Client: The target is a type II toxin-antitoxin system RelE/ParE family toxin from an unclassified Bifidobacterium: MKAKNRSGSYKVEILPSALRDVEQIVTYIAKSLENRSAALRYADNFYTTFEDLAQLPYSRPLYGAPGTLIHEYRRESVGNYEIFYWIEEAPRQVTVARVIYARRDISKQLK

The starting nanobody, numbered sequentially, is: QVQLQESGGGLVQAGGSLRLSCAASGSTFFLLSVGWYRQAPGKEREFVAGITRRRTTNYADSVKGRFTISRDNDTVYLQMNSLKPEDTAVYYCAAARKLVPLFSEEPDYWGQGTQVTVSS

The predicted pose of the binder on its target:
């Protein structure tokens, strides 16, 4: 199994773009939908998911948008949102790039 | 954008206590590992204490048993007891976008610092 050496202890870095995405989502749910408890649950779920990527980052499906993207993105779902990240094996690092509402045009949100 | 602001510094007699706070604008502070660093005049900035979102803590040997770091969603605290003149420094709050324990990682965001002065 060529992927067996790809588990365990990756560093997880969250890009400023992903932090802005999370900020906007949490603020929207808390203030515009007036649902602070749901906002906190989503925030906790995003953070927990980011931490879990440290263990099995290759277990998630590729985004499957070849060609113009700078990175080979993978995606993971949290409720109605998708987390987009890529992996750099040499430094053993996962980089979380965006958190996007799942029904938006994702090709316009990624580089 | 994360902006960090320290408070709670001041002048205290040796053996006394101070409680520092670090507050951040925005709702993403909860995602960050946060630490306290200090810099005395003429010395390099040094790590003091760090805390992850899940409240896992780490301390420099020079402050273990005297300082306690803690947090809620938008504020990180440093309780400093049994203060010594050697603790005199500017104390900086810092945060990192990496999710590993904060002891050797480069912080991405820094506060402006708060002066702690311990008189003998």
């Amino acid at each position: 199994m060529k992927a067996k050496n790809r588990s365990g202890s990756y560093k997880v870095e969250i890009l400023p773009s992903a932090l802005r995405d999370v900020e906007q989502i949490v603020t929207y749910i808390a203030k515009s939908l007036e649902n602070r408890s749901a906002a906190l649950r989503y925030a906790d779920n995003f953070y927990t998911t980011f931490e879990d990527l440290a263990q099995l980052p290759y277990s998630r499906p590729l985004y499957g948008a070849p060609g113009t993207l700078i990175h080979e993105y993978r995606r993971e779902s949290v409720g109605n949102y998708e987390i987009f990240y890529w992996i750099e094996e040499a430094p053993r690092q996962v980089t979380v790039a965006r958190v996007i509402y799942a029904r938006r045009d994702i090709s316009k949100q990624l580089k | 954008q994360v902006q960090l602001q320290e408070s709670g510094g001041g002048l205290v007699q040796a053996g006394g206590s101070l409680r520092l706070s670090c507050a951040a604008s925005g709702s993403t502070f909860f995602l960050l590992s946060v630490g306290w660093y200090r810099q005395a005049p003429g010395k390099e900035r040094e790590f003091v204490a760090g805390i992850t979102r899940r409240r896992t803590t780490n301390y420099a040997d020079s402050v273990k048993g005297r300082f306690t770091i803690s947090r809620d969603n938008d504020t990180v605290y440093l309780q400093m007891n049994s203060l010594k003149p050697e603790d005199t420094a500017v104390y900086y709050c810092a945060a990192a976008r990496k999710l590993v324990p904060l002891f050797s990682e480069e912080p991405d965001y820094w506060g402006q610092g708060t002066q702690v002065t311990v008189s003998s």

Consultant: None of these binders has been made or assayed, so every structure and binding effect is a prediction.

Client: The first design has L99T in CDR3. The leucine rests against target V12, I14, Y47, F50 and E51, with a backbone hydrogen bond to V12. What happens?

Consultant: Predicted affinity falls, and no reliable pose emerges. Threonine is probably too short and polar for this largely hydrophobic patch. The starting nanobody remains the template.

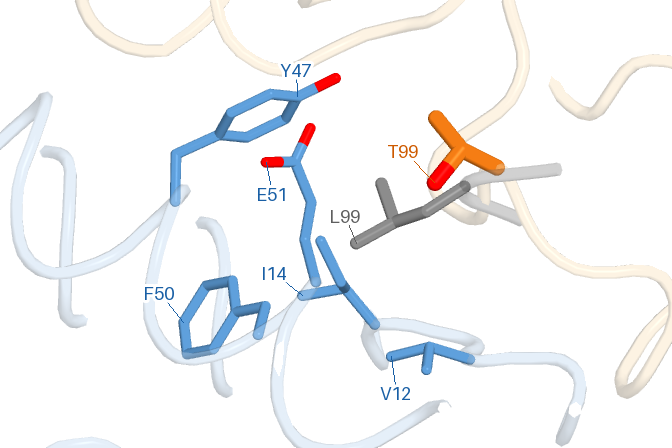
L99T laid onto the earlier pose near target V12, I14, Y47, F50 and E51, with the old side chain gray, the new one orange and target residues blue. In every panel, a dashed line is a polar contact in that particular model; the text goes by what most predictions agree on, which may be fewer bonds.

Client: What about T28V in CDR1? The threonine touches target L19, V22 and E23, and its backbone hydrogen-bonds to E23.

Consultant: This design is predicted to bind more tightly and becomes the template. Valine keeps those neighbors without the hydrogen bond, while binder V100 gains a backbone bond to target V12. Replacing a hydroxyl with a methyl plausibly suits the nonpolar L19 and V22.

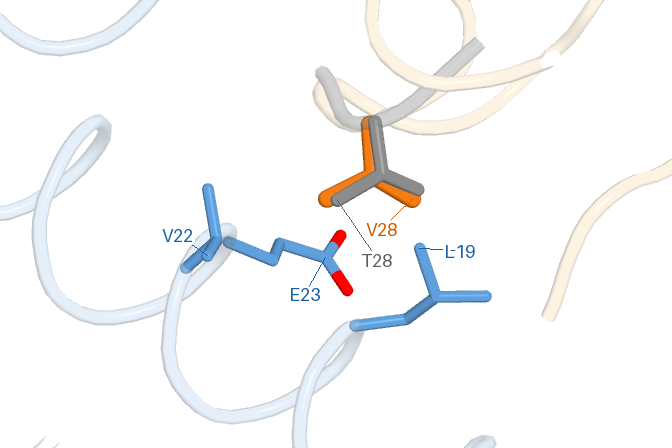
T28V beside target L19, V22 and E23.

Client: In CDR2, R53 forms a salt bridge with target D44 and leans on Y47. How does R53V fare?

Consultant: The modelled interaction gets weaker, so the template stays. Valine still meets Y47, but the salt bridge is gone, which may be the cost in this setting.

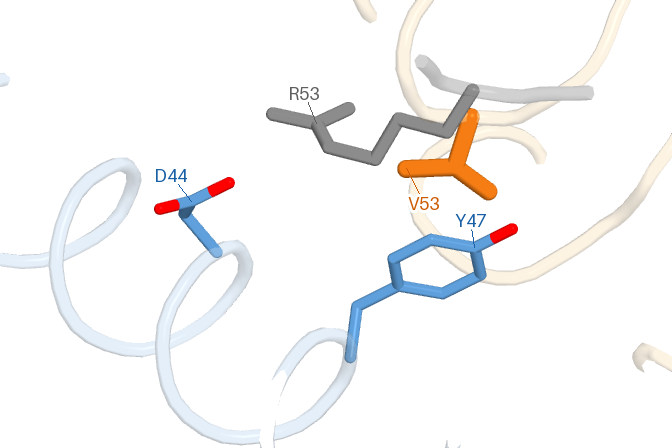
R53V with target D44 and Y47.

Client: And L31W? This CDR1 leucine nestles among target L19, V22, Y47 and F50.

Consultant: Predicted affinity is about the same, and the mutation is not kept. Tryptophan also reaches target A43 and F46 and hydrogen-bonds to E23, while binder R97 loses touch with target L19. A wider footprint does not necessarily mean a better fit.

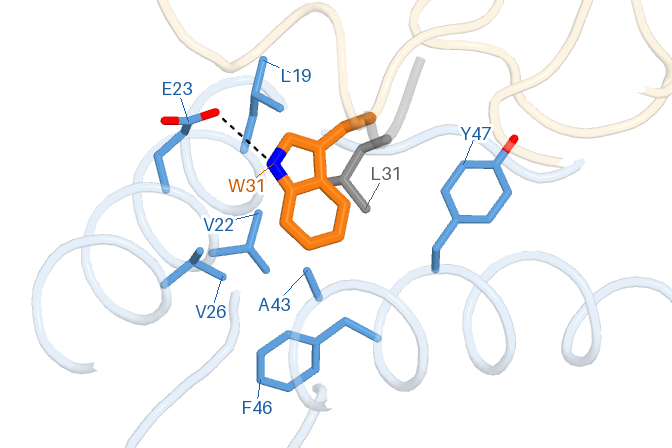
L31W among target L19, V22, E23, V26, A43, F46 and Y47.

Client: Binder S27, in CDR1, only grazes target E23 and T27. What does S27R do?

Consultant: The modelled interaction hardly changes, and the template stands. Arginine lies against target T27 but brings its positive charge near target K31, so contact and repulsion may cancel.

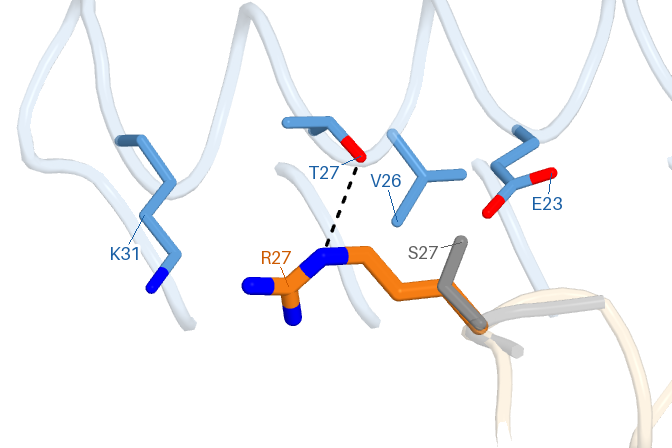
S27R near target E23, V26, T27 and K31.

Client: What if that lightly engaged serine gets a hydrophobic replacement, S27I?

Consultant: Predicted affinity again holds level, so serine stays. Isoleucine settles against target E23 and V26, but this position seems too peripheral for extra contact to matter much.

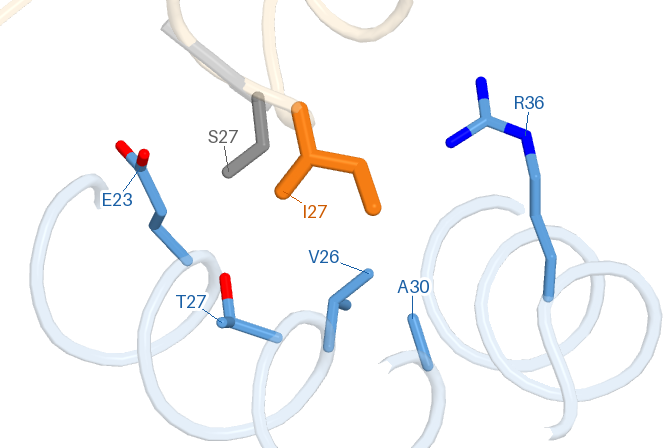
S27I near target E23, V26, T27, A30 and R36.

Client: How about L31T, at the leucine that meets target L19, V22, Y47 and F50?

Consultant: That is expected to be a much weaker binder, with no dependable pose, and it is dropped. A small polar side chain probably leaves this hydrophobic hollow underfilled.

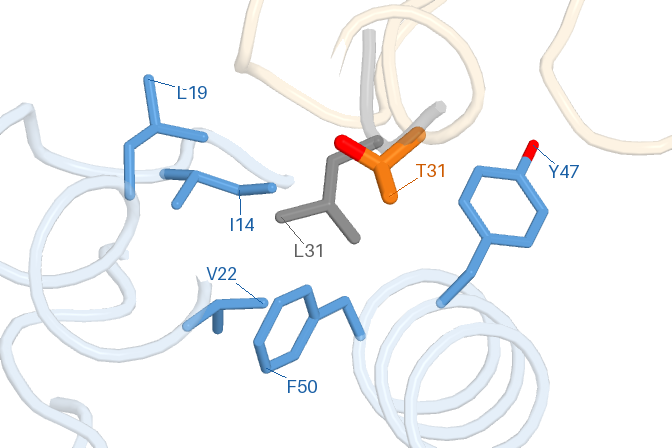
L31T laid onto the earlier pose, with target I14, L19, V22, Y47 and F50.

Client: The next design combines F29L in CDR1 with V100G and E105G in CDR3. F29 has no lasting contact, V100 has its backbone bond and touches target V12, E51 and A54, and E105 pairs with target K11. The result?

Consultant: The modelled interface is about as good as before, and the template is unchanged. None of the new residues engages the target steadily, and binder K98 loses its salt bridge to target E13. The lost contacts look dispensable, although opposing effects could be hidden in the combination.

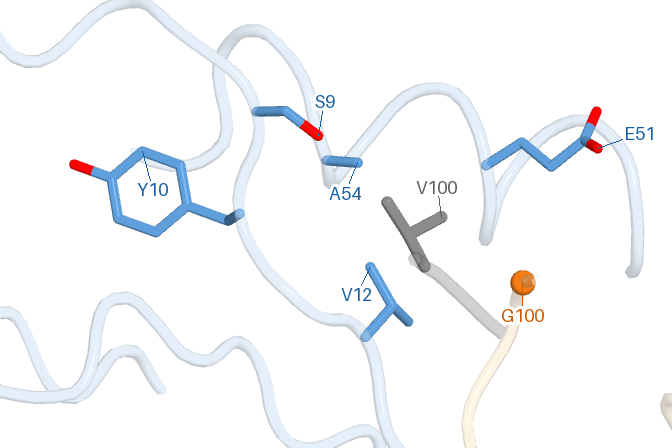
V100G with target S9, Y10, V12, E51 and A54.

Client: Would R53M behave differently from valine in replacing the arginine that meets target D44 and Y47?

Consultant: It too is predicted to bind more weakly than the template and is set aside. Methionine touches both residues but is uncharged. Binder R54 takes over the salt bridge to D44, apparently without making up the loss.

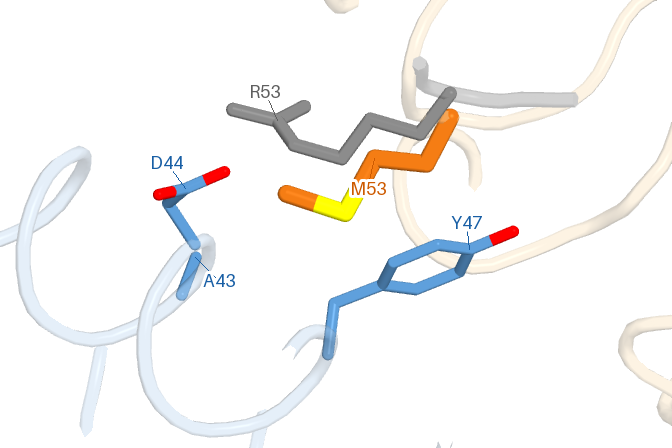
R53M beside target A43, D44 and Y47.

Client: Now take G26E, T52I and R97H, one in each CDR. G26 brushes target E23, and T52 brushes Y47. R97 lies along target E13, I14, P16 and L19, forming a salt bridge with E13 and hydrogen bonds with the I14 backbone.

Consultant: Predicted affinity falls sharply, no convincing pose remains, and the template stays. R97H is the natural suspect, since histidine is shorter and mostly neutral, but this design cannot separate the mutations.

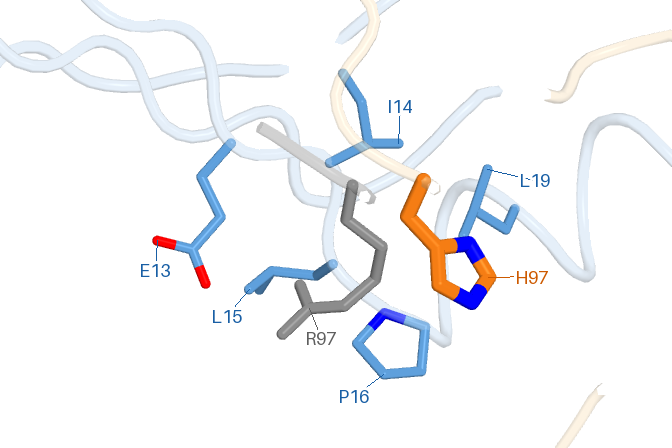
R97H with target E13, I14, L15, P16 and L19.

Client: Then what about R97Y alone, replacing the arginine that holds target E13 and I14?

Consultant: The modelled interaction gets far weaker, leaving no trustworthy pose, so arginine stays. Its positive charge, reach and hydrogen-bond donors probably all matter here, and an aromatic ring cannot supply that combination.

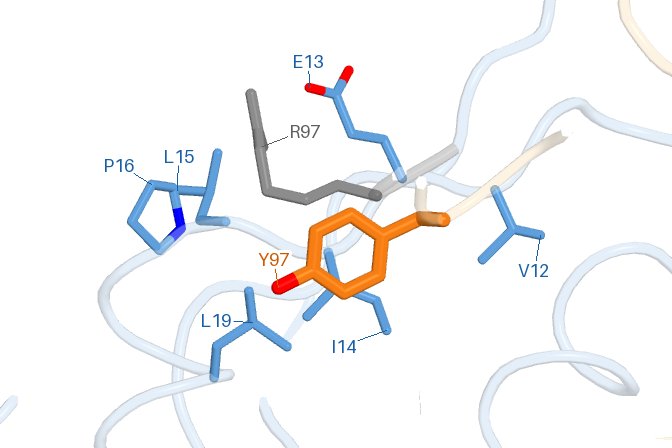
R97Y laid onto the earlier pose, beside target V12, E13, I14, L15, P16 and L19.

Client: In CDR2, R54 rests on target Y47 and T48, hydrogen-bonds to T48 and forms a salt bridge with E51. What comes of R54L?

Consultant: This design is expected to be a far weaker binder and is not kept. Its placement is too uncertain to read contacts from, but leucine can make neither polar interaction, a likely handicap on this acidic helix face.

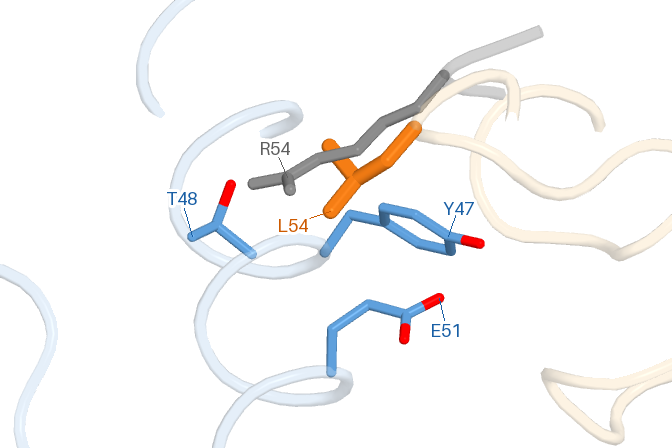
R54L near target Y47, T48 and E51.

Client: Suppose R53V, R55G and V100G come together. R53 meets target D44 and Y47, its CDR2 neighbor R55 has no stable partner, and V100 contacts target V12, E51 and A54.

Consultant: The modelled interface improves, and all three enter the template. V53 touches Y47, neither glycine makes steady contact, and binder R54 now pairs with D44. That pairing also appeared with R53M, so it cannot be the whole explanation. The glycines may let the loops settle differently, but no single mutation can take credit. R53V was unfavorable alone, so context matters.

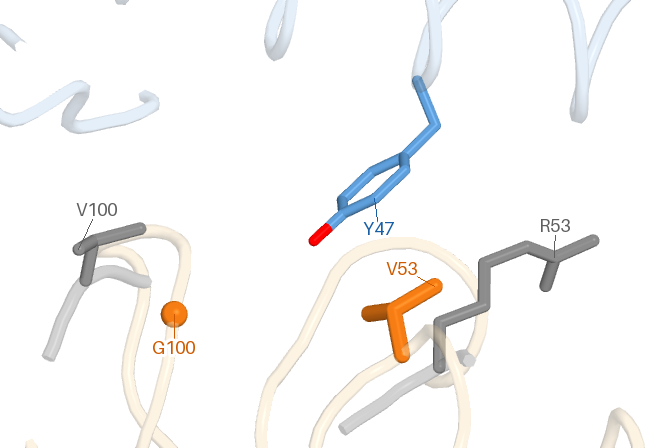
V100G and R53V with target Y47, the old binder laid onto the new pose.

Client: In this template, K98 in CDR3 lies against target E13 without a salt bridge. What does K98S do?

Consultant: Predicted affinity drops steeply, so lysine is retained. Serine only skims target V12 and E13. Lysine's long chain probably provides useful packing, and its charge may still complement the nearby glutamate.

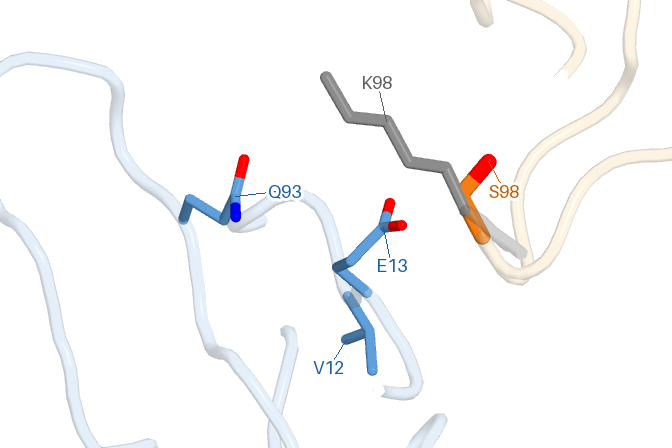
K98S with target V12, E13 and Q93.

Client: How does L31W fare in the current template, where the leucine touches target I14 as well as L19, V22, Y47 and F50?

Consultant: This time it is predicted to bind much more weakly, with no credible pose, and leucine stays. The altered template may leave less room for the bulky ring. Tolerance in one background need not carry over to another.

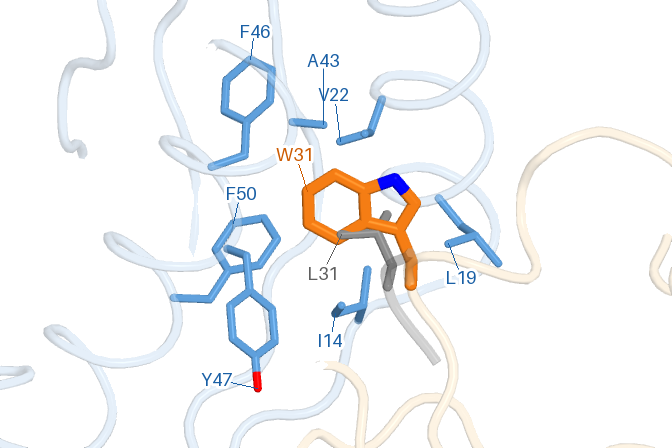
L31W among target I14, L19, V22, A43, F46, Y47 and F50.

Client: And E106I, at a CDR3 glutamate with no consistent target contact?

Consultant: Predicted affinity rises, and this becomes the template. Isoleucine makes no lasting contact either, though binder F30 now reaches target V26. The contacts do not really explain the gain; an indirect effect on loop shape or charge is possible.

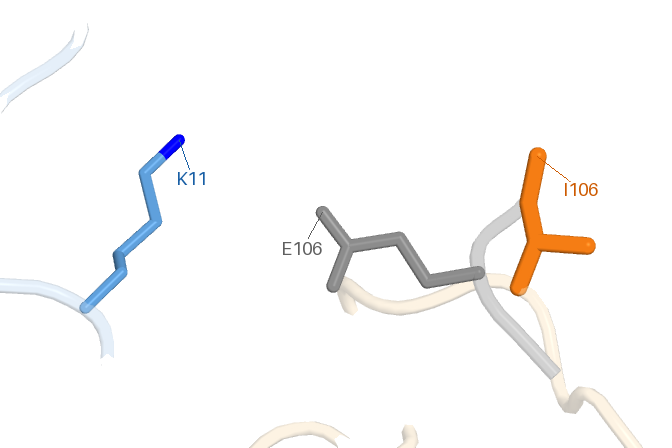
E106I with target K11.

Client: Which design is best overall?

Consultant: That last one, carrying T28V, R53V, R55G, V100G and E106I. It is expected to be a much stronger binder than the starting nanobody, although confidence in its modelled interface is only moderate. Its sequence is: QVQLQESGGGLVQAGGSLRLSCAASGSVFFLLSVGWYRQAPGKEREFVAGITVRGTTNYADSVKGRFTISRDNDTVYLQMNSLKPEDTAVYYCAAARKLGPLFSEIPDYWGQGTQVTVSS

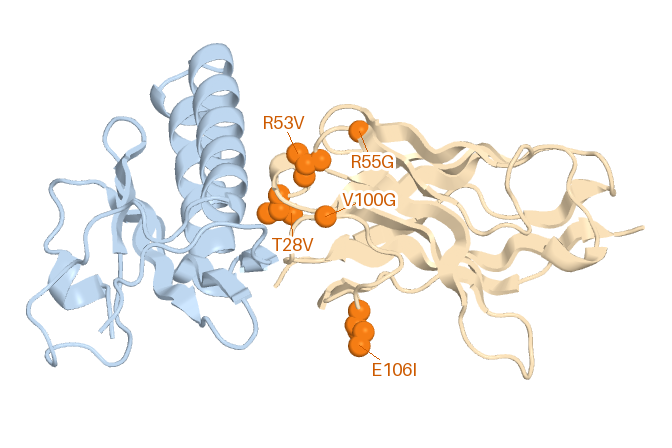
The final complex, with the target pale blue, the binder pale orange and side chains that differ from the start as orange spheres.

Client: So what does this target want from a binder?

Consultant: The predictions favor hydrophobic side chains of the right size, flanked by positive charges. Binder L31 and L99 cover the nonpolar surface formed by target V12, I14, L19, V22, Y47 and F50. Valine suits binder position 28 beside target L19. Binder F30, L32 and Y109 add packing, though they were never varied.

Around that core, the predictions favor arginine at binder position 97 for target E13 and the I14 backbone, lysine at 98 alongside E13, and arginine at 54 for target D44, T48 and E51. Binder position 27 is tolerant, and 106 prefers isoleucine to glutamate for unclear reasons.

The changes to avoid are threonine at binder 31 or 99, tryptophan at 31, and uncharged replacements like those tried at 54, 97 and 98. Giving up binder R53 is unfavorable on its own, and is favored here only together with the glycines at 55 and 100.